# Side-chain swaps in a minibinder against a Spo0A-like protein

The target is a sporulation initiation factor Spo0A-like protein from Longibaculum muris, possibly just one domain of it. Its site is mostly helical, mixes hydrophobic and charged side chains, and includes the C-terminal tail.

Target sequence: MFNIRKQCVINSIKEIAKREGMTVAEVQEHFRGVIEEVRTSDDPEQQAMYCKLFGRKTPTPEEFIYVLSKQTGKVRF

Starting minibinder, 76 residues: SFKEEILDFFDYLEKESSGDVAKFFSEFKRRIEQNDPEAYEDAKALFLVFKALLRRGAKLSFVLSFADVLIKIFNQ

Backbone model:
């Protein structure tokens, strides 16, 4: 695992919670909801994306954010 | 087309944001318009996740805060 970036992901959930006036648990539930929606989607684009990123696994909210952060890291300005 | 939907959505997010978040979406749009297939694949993933968040009732501010966090995680 990405030692420094894992800590950044943990801190990032807390930062979103702070900015949005939510608890950490509420932020995590938003991500769990999205994970379940895309995991069980019958939309071919959502299924293709999920399989590419996670295979048959169900990530935690933290793992989900980490994997997506790698996608954003490919675009620099 | 799906590509045009992504570009329109990223344009919307860019206009609703500022600073590094706006630049991030602007750069994605530019690379997609220049037929960068890696940028397009990454944009599809972000598009689907952000749209799912909004569809599930997340506020736009949540989506923009999430985008900002994604940018910051990589830059750490």
């Amino acid at each position: 695992m990405f030692n420094i970036r894992k800590q950044c992901v943990i801190n990032s959930i807390k930062e979103i919670a702070k900015r949005e006036g939510m608890t950490v648990a509420e932020v995590q539930e938003h991500f769990r909801g999205v994970i379940e929606e895309v995991r069980t989607s019958d939309d071919p684009e959502q299924q293709a994306m999920y399989c590419k990123l996670f295979g048959r696994k169900t990530p935690t909210p933290e793992e989900f954010i980490y994997v997506l952060s790698k996608q954003t890291g490919k675009v620099r300005f | 087309s799906f590509k045009e939907e992504i570009l329109d959505f990223f344009d919307y997010l860019e206009k609703e944001s500022s600073g590094d978040v706006a630049k991030f979406f602007s750069e994605f749009k530019r690379r997609i318009e220049q037929n960068d297939p890696e940028a397009y694949e990454d944009a599809k993933a972000l598009f689907l996740v952000f749209k799912a968040l909004l569809r599930r009732g997340a506020k736009l501010s949540f989506v923009l805060s999430f985008a900002d966090v994604l940018i910051k995680i990589f830059n750490q």

Binder helix 2 lies against the target's tail, while helices 3 and 4 meet its helices. All structures and shifts in binding described here come from computation, and none has been checked by experiment. Each mutant is made from and compared with the parent, the best design up to that point.

## R55->Q, L70->W

With R55->Q and L70->W, predicted affinity is far lower, and both are dropped. Position 55 in helix 3 loses its salt bridge to target E37. In helix 4, W70 keeps leucine's contacts with target L68, S69 and T72, but helix 2 loses some of its own around the tail. The bulky ring may crowd that helix, though either swap could be responsible.

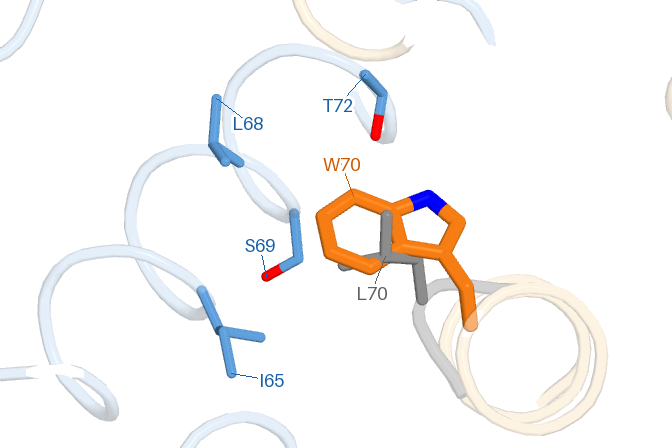
L70->W beside target I65, L68, S69 and T72, with the old side chain gray, the new one orange and target residues blue. Each close-up shows one of several predicted models, with close polar atoms joined by dashes; the text follows the consensus of the predictions, so the two can differ.

## F28->E, V49->L, F62->W, L70->I

The mutant carrying F28->E, V49->L, F62->W and L70->I ranks far lower and is discarded. Positions 28 and 70 lose steady contact with the target, and W62 keeps target I16, E20 and F31 but loses M22, V27 and H30. Binder L49 still meets target F64 and L68. Poorer packing in several places probably adds up.

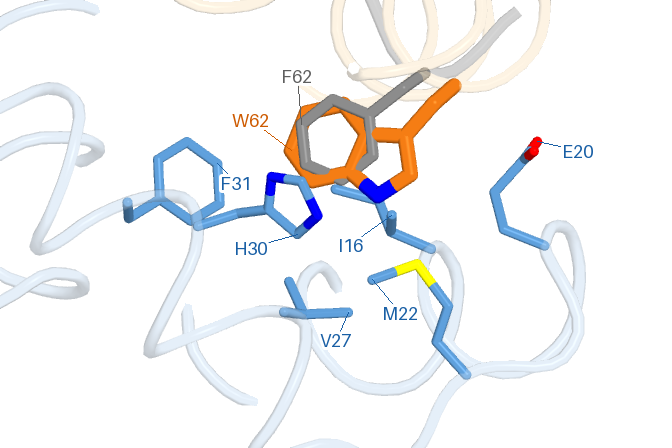
F62->W with target I16, E20, M22, V27, H30 and F31.

## F28->L, R31->V, A45->L, I73->A

Together, F28->L, R31->V, A45->L and I73->A leave predicted affinity about level, so the parent stays. Binder L28 still touches target V75, but V31 cannot hydrogen-bond to the target K74 backbone, and A73 gives up most contact with target R5, C8, V9 and S69. Fuller packing of L45 against target M49, L53 and L68 may compensate.

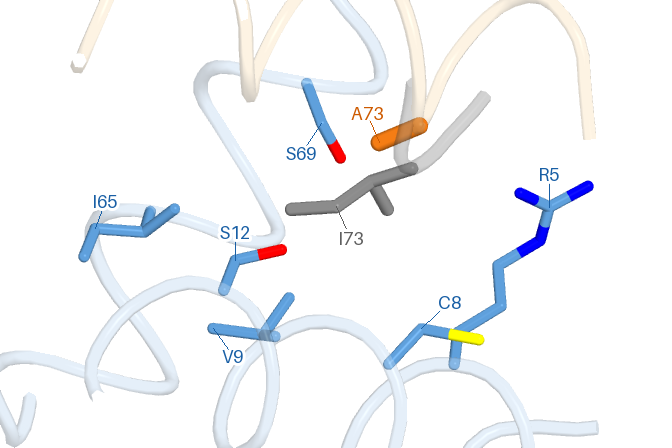
I73->A with target R5, C8, V9 and S69.

## R31->E, L53->A

R31->E with L53->A ranks alongside the parent and is not kept. Position 31 trades its hydrogen bond to target K74 for contact with target V75. Binder A53 only grazes target V34, where leucine rested against it. Neither original side chain seems essential in this combination.

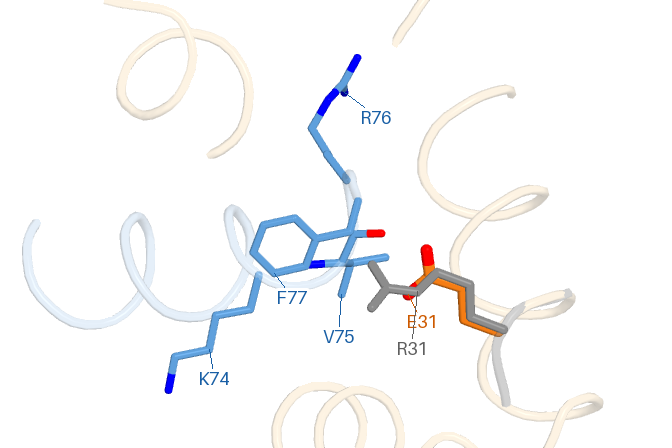
R31->E with target K74, V75, R76 and F77.

## F24->H

F24->H, in helix 2, makes no appreciable predicted difference, and phenylalanine stays. The smaller, more polar ring holds on to target T72 but loses F77, suggesting that this particular aromatic contact contributes little.

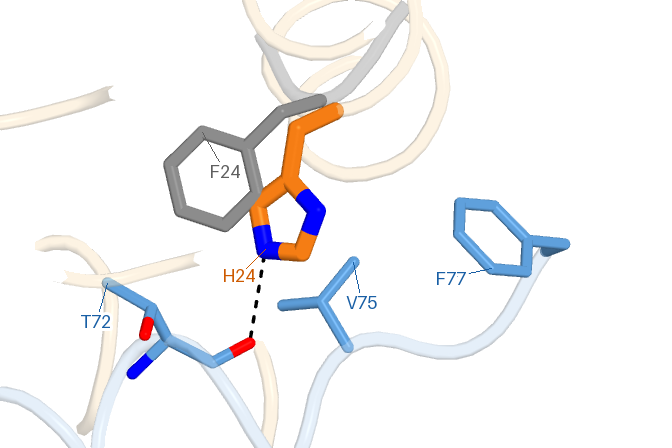
F24->H with target T72, V75 and F77.

## A58->L

A58->L brings a predicted gain and gives the new parent. From the loop between helices 3 and 4, alanine hardly reaches target H30, whereas leucine lies against it. Binder R56 also gains a hydrogen bond to that histidine, while binder F62 loses contact with it. The longer nonpolar side chain probably helps by covering the ring.

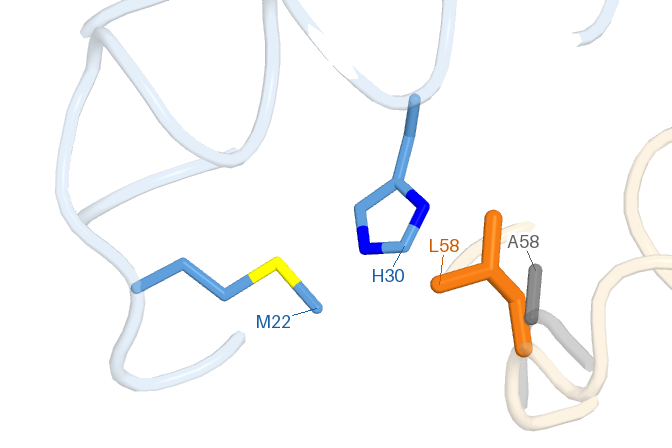
A58->L with target M22 and H30.

## E27->L, D42->K, A45->G, F74->Y

Combining E27->L, D42->K, A45->G and F74->Y hardly moves the ranking, and none is retained. Binder L27 adds contact with target F77, while K42 forfeits the salt bridge to target K74. Binder G45 nearly loses target M49, and Y74 exchanges target R76 for S69. These effects may cancel, or each may be small.

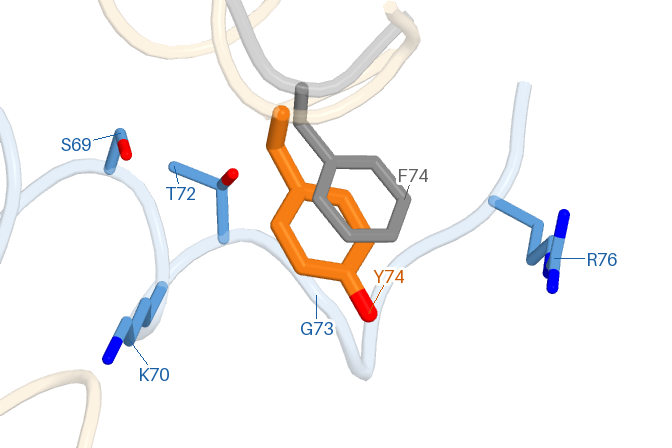
F74->Y with target S69, G73 and R76.

## V69->T

After V69->T, predicted affinity is essentially unchanged, so valine remains. Threonine has much the same branched shape and meets the same target residues, S12 and I16. This partly polar spot apparently tolerates a hydroxyl.

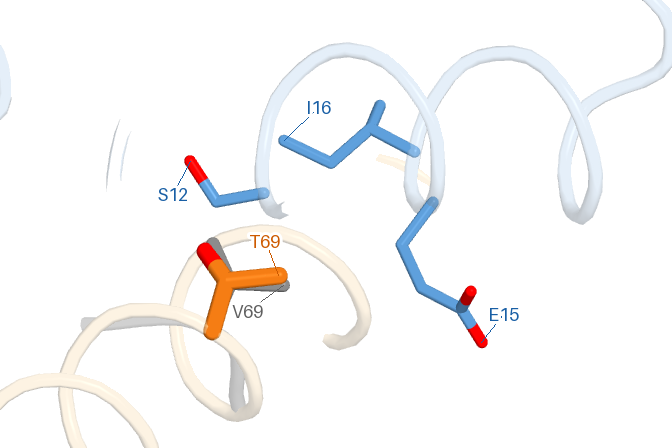
V69->T with target S12, E15 and I16.

## R56->M

The R56->M mutant is expected to bind about as well as the parent, which stays. Methionine gives up the hydrogen bond to target H30, keeps G33 and adds V34. Nonpolar contact from helix 3 may make up for the lost bond.

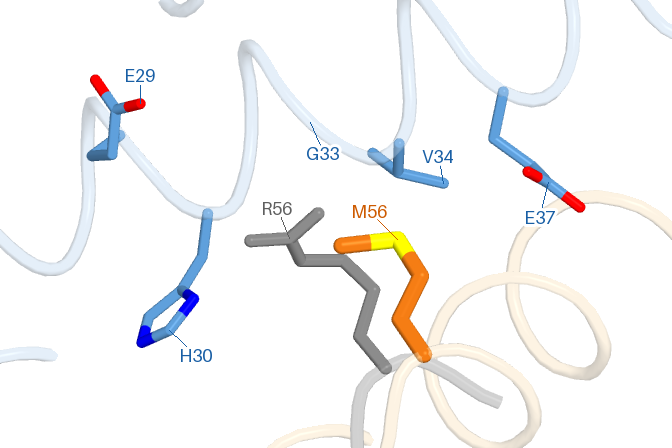
R56->M with target H30, G33 and V34.

## L58->Q

L58->Q is expected to make a weaker binder, so leucine is retained. Glutamine still lies against target H30 and even hydrogen-bonds to it. However, binder R56 loses its bond to that histidine, and the binder F62 backbone loses one to target E20. The new bond seemingly cannot repay those losses and the cost of taking an amide out of water.

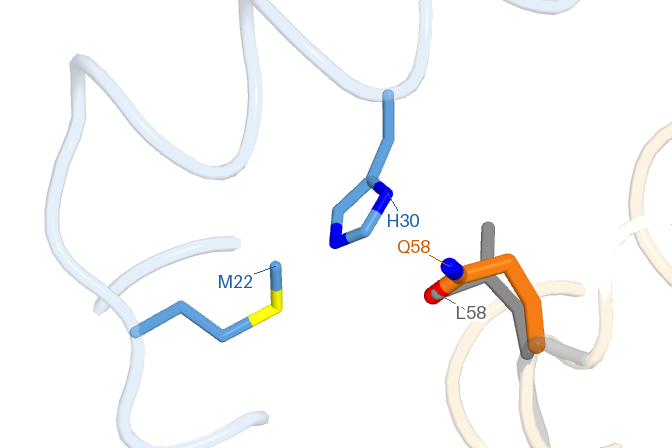
L58->Q with target M22 and H30.

## A45->H, S65->Q, F66->N, V69->E

A45->H, S65->Q, F66->N and V69->E produce no clear predicted gain or loss and are set aside. Binder N66 keeps only F31 of the hydrophobic target patch formed with I16, I65 and L68, and position 65 loses its hydrogen bond to target E20. New hydrogen bonds, including H45 to target Q71 and E69 to target S12, may offset this.

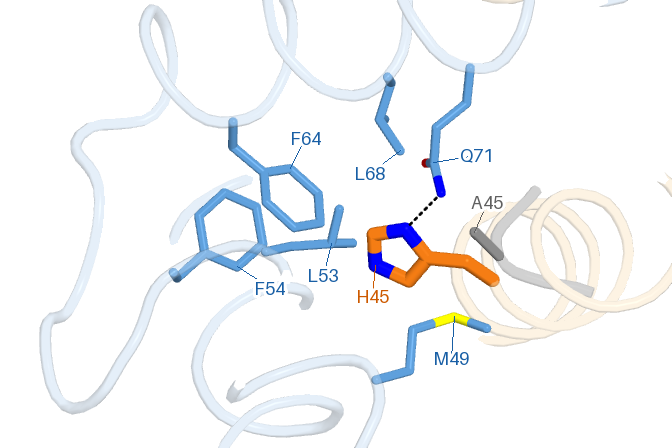
A45->H with target M49, L53, L68 and Q71.

## D42->E, L53->Y

Pairing D42->E with L53->Y gives a large predicted loss, and the parent stands. Locally, little explains it: E42 preserves the salt bridge to target K74, and Y53 reaches target F31 as well as V34. Helix 2, however, sheds contacts with target V75 and F77, so the larger side chains may disturb the fit against the tail.

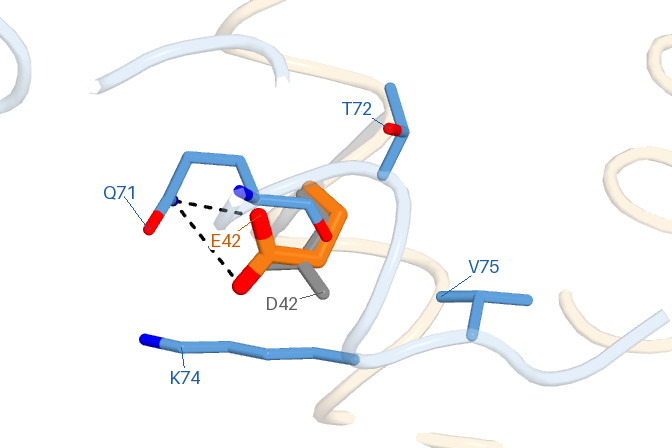
D42->E with target Q71, T72, K74 and V75.

## A45->R, I71->P

With A45->R and I71->P, the design ranks about the same and is not adopted. Binder R45 moves from target M49 to L53 and hydrogen-bonds to target Q71, but approaches the positive target K52, which may cancel any benefit. Proline, usually unwelcome in a helix, removes position 71's contact with target F77.

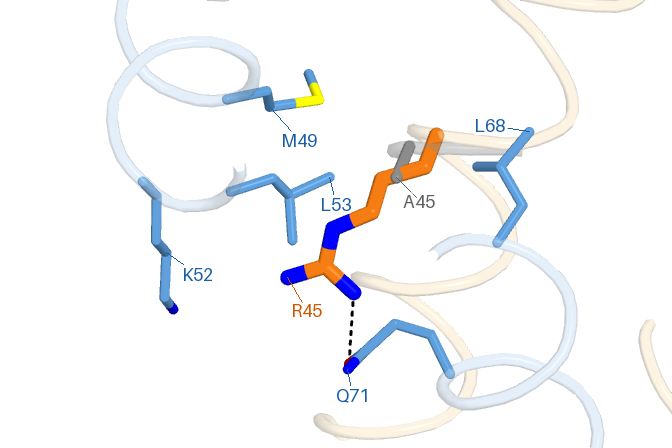
A45->R with target M49, K52, L53 and Q71.

## F24->N, F66->K

For F24->N plus F66->K, predicted affinity is far lower, and neither is kept. The binder cannot be placed reliably on the target, so the new contacts are unknown. In the parent, F24 meets target T72 and F77, and F66 covers target I16, F31, I65 and L68. Burying a charge in that hydrophobic patch is a plausible cause, though F24->N may contribute.

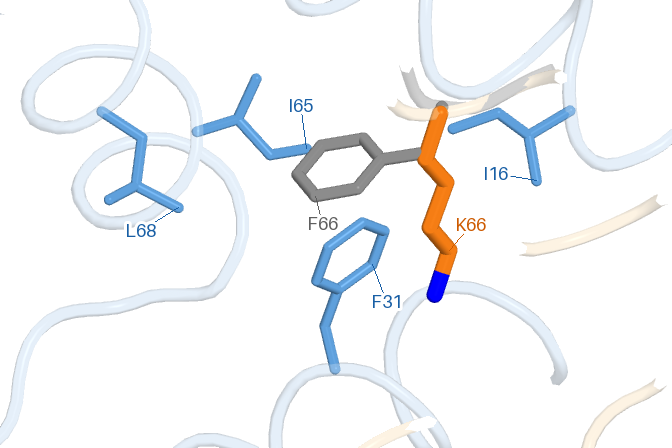
F66->K with target I16, F31, I65 and L68.

## L48->F, F74->H

The mutant with L48->F and F74->H ranks higher and becomes the parent. Binder F48 meets target E45, Q46 and M49, as leucine did, perhaps covering them more fully. Position 74 shifts from target G73 and R76 to T72, which binder L46 no longer touches. The contacts do not reveal which swap matters.

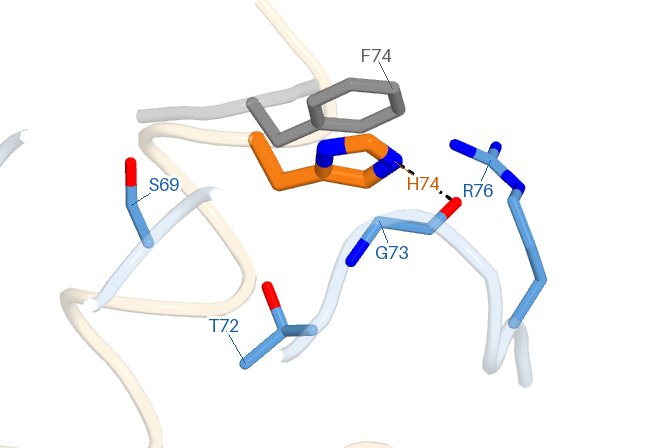
F74->H with target S69, T72, G73 and R76.

## E27->S, A45->P, L46->F, S65->R

With E27->S, A45->P, L46->F and S65->R, predicted affinity is higher, and all four carry forward. Binder S27 adds a hydrogen bond to the target R76 backbone, P45 adds contact with target L53, and F46 reaches target T72. Position 65 trades its hydrogen bond to target E20 for a salt bridge to E15 and contact with target I16 and the like-charged R19. Collectively, these appear to outweigh the lost salt bridge between binder E38 and target K74.

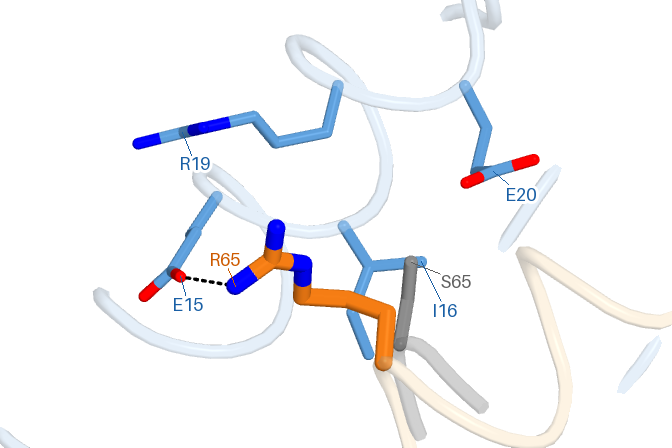
S65->R with target E15, I16, R19 and E20.

## S27->L

S27->L ranks level with the parent, so serine stays. Leucine maintains contact with target V75 but loses the hydrogen bond to target R76. That bond alone is therefore unlikely to explain the preceding predicted gain.

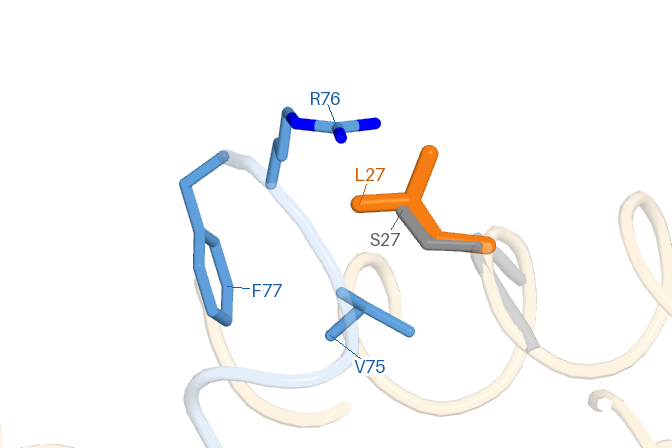
S27->L with target V75, R76 and F77.

## F62->M

Swapping F62->M lowers predicted affinity, and the parent is unchanged. Methionine meets target I16, E20 and M22 but misses V27 and F31. A flexible chain probably fills this largely hydrophobic pocket less well than a phenyl ring.

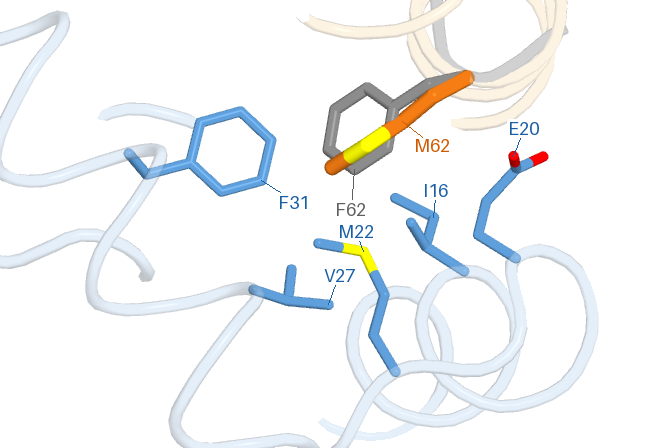
F62->M with target I16, E20, M22, V27 and F31.

## The resulting design

The best design carries E27->S, A45->P, L46->F, L48->F, A58->L, S65->R and F74->H. It ranks far higher than the start, and its interface is modelled with confidence.

Final sequence: SFKEEILDFFDYLEKESSGDVAKFFSSFKRRIEQNDPEAYEDAKPFFFVFKALLRRGLKLSFVLRFADVLIKIHNQ

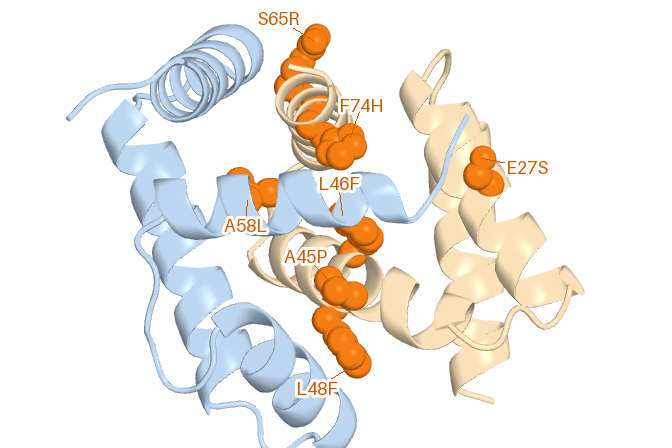
The final complex, with the target pale blue, the binder pale orange and side chains that differ from the start as orange spheres.

## What this target wants from a binder

The predictions favor a well-fitted hydrophobic face on binder helix 4: F62 against target I16, M22, V27 and F31, F66 on the neighboring patch, and L70 against target I65, L68 and S69. In the preceding loop, they prefer leucine at 58 to alanine or glutamine for covering target H30. Positions 58 and 62 have the firmest evidence, from single swaps.

Binder F48 with H74, and S27 with P45, F46 and R65, are favored only as groups. Binder positions 24, 27, 56 and 69 each accept a single swap with little predicted effect, and position 45 takes varied side chains in combination.

The predictions argue against lysine at 66, tryptophan at 62 or 70 and tyrosine at 53, although each comes with other swaps. Every large predicted loss with a usable structure also strips contacts between binder helix 2 and target V75 and F77, so added bulk is best avoided where it unsettles the fit against the tail.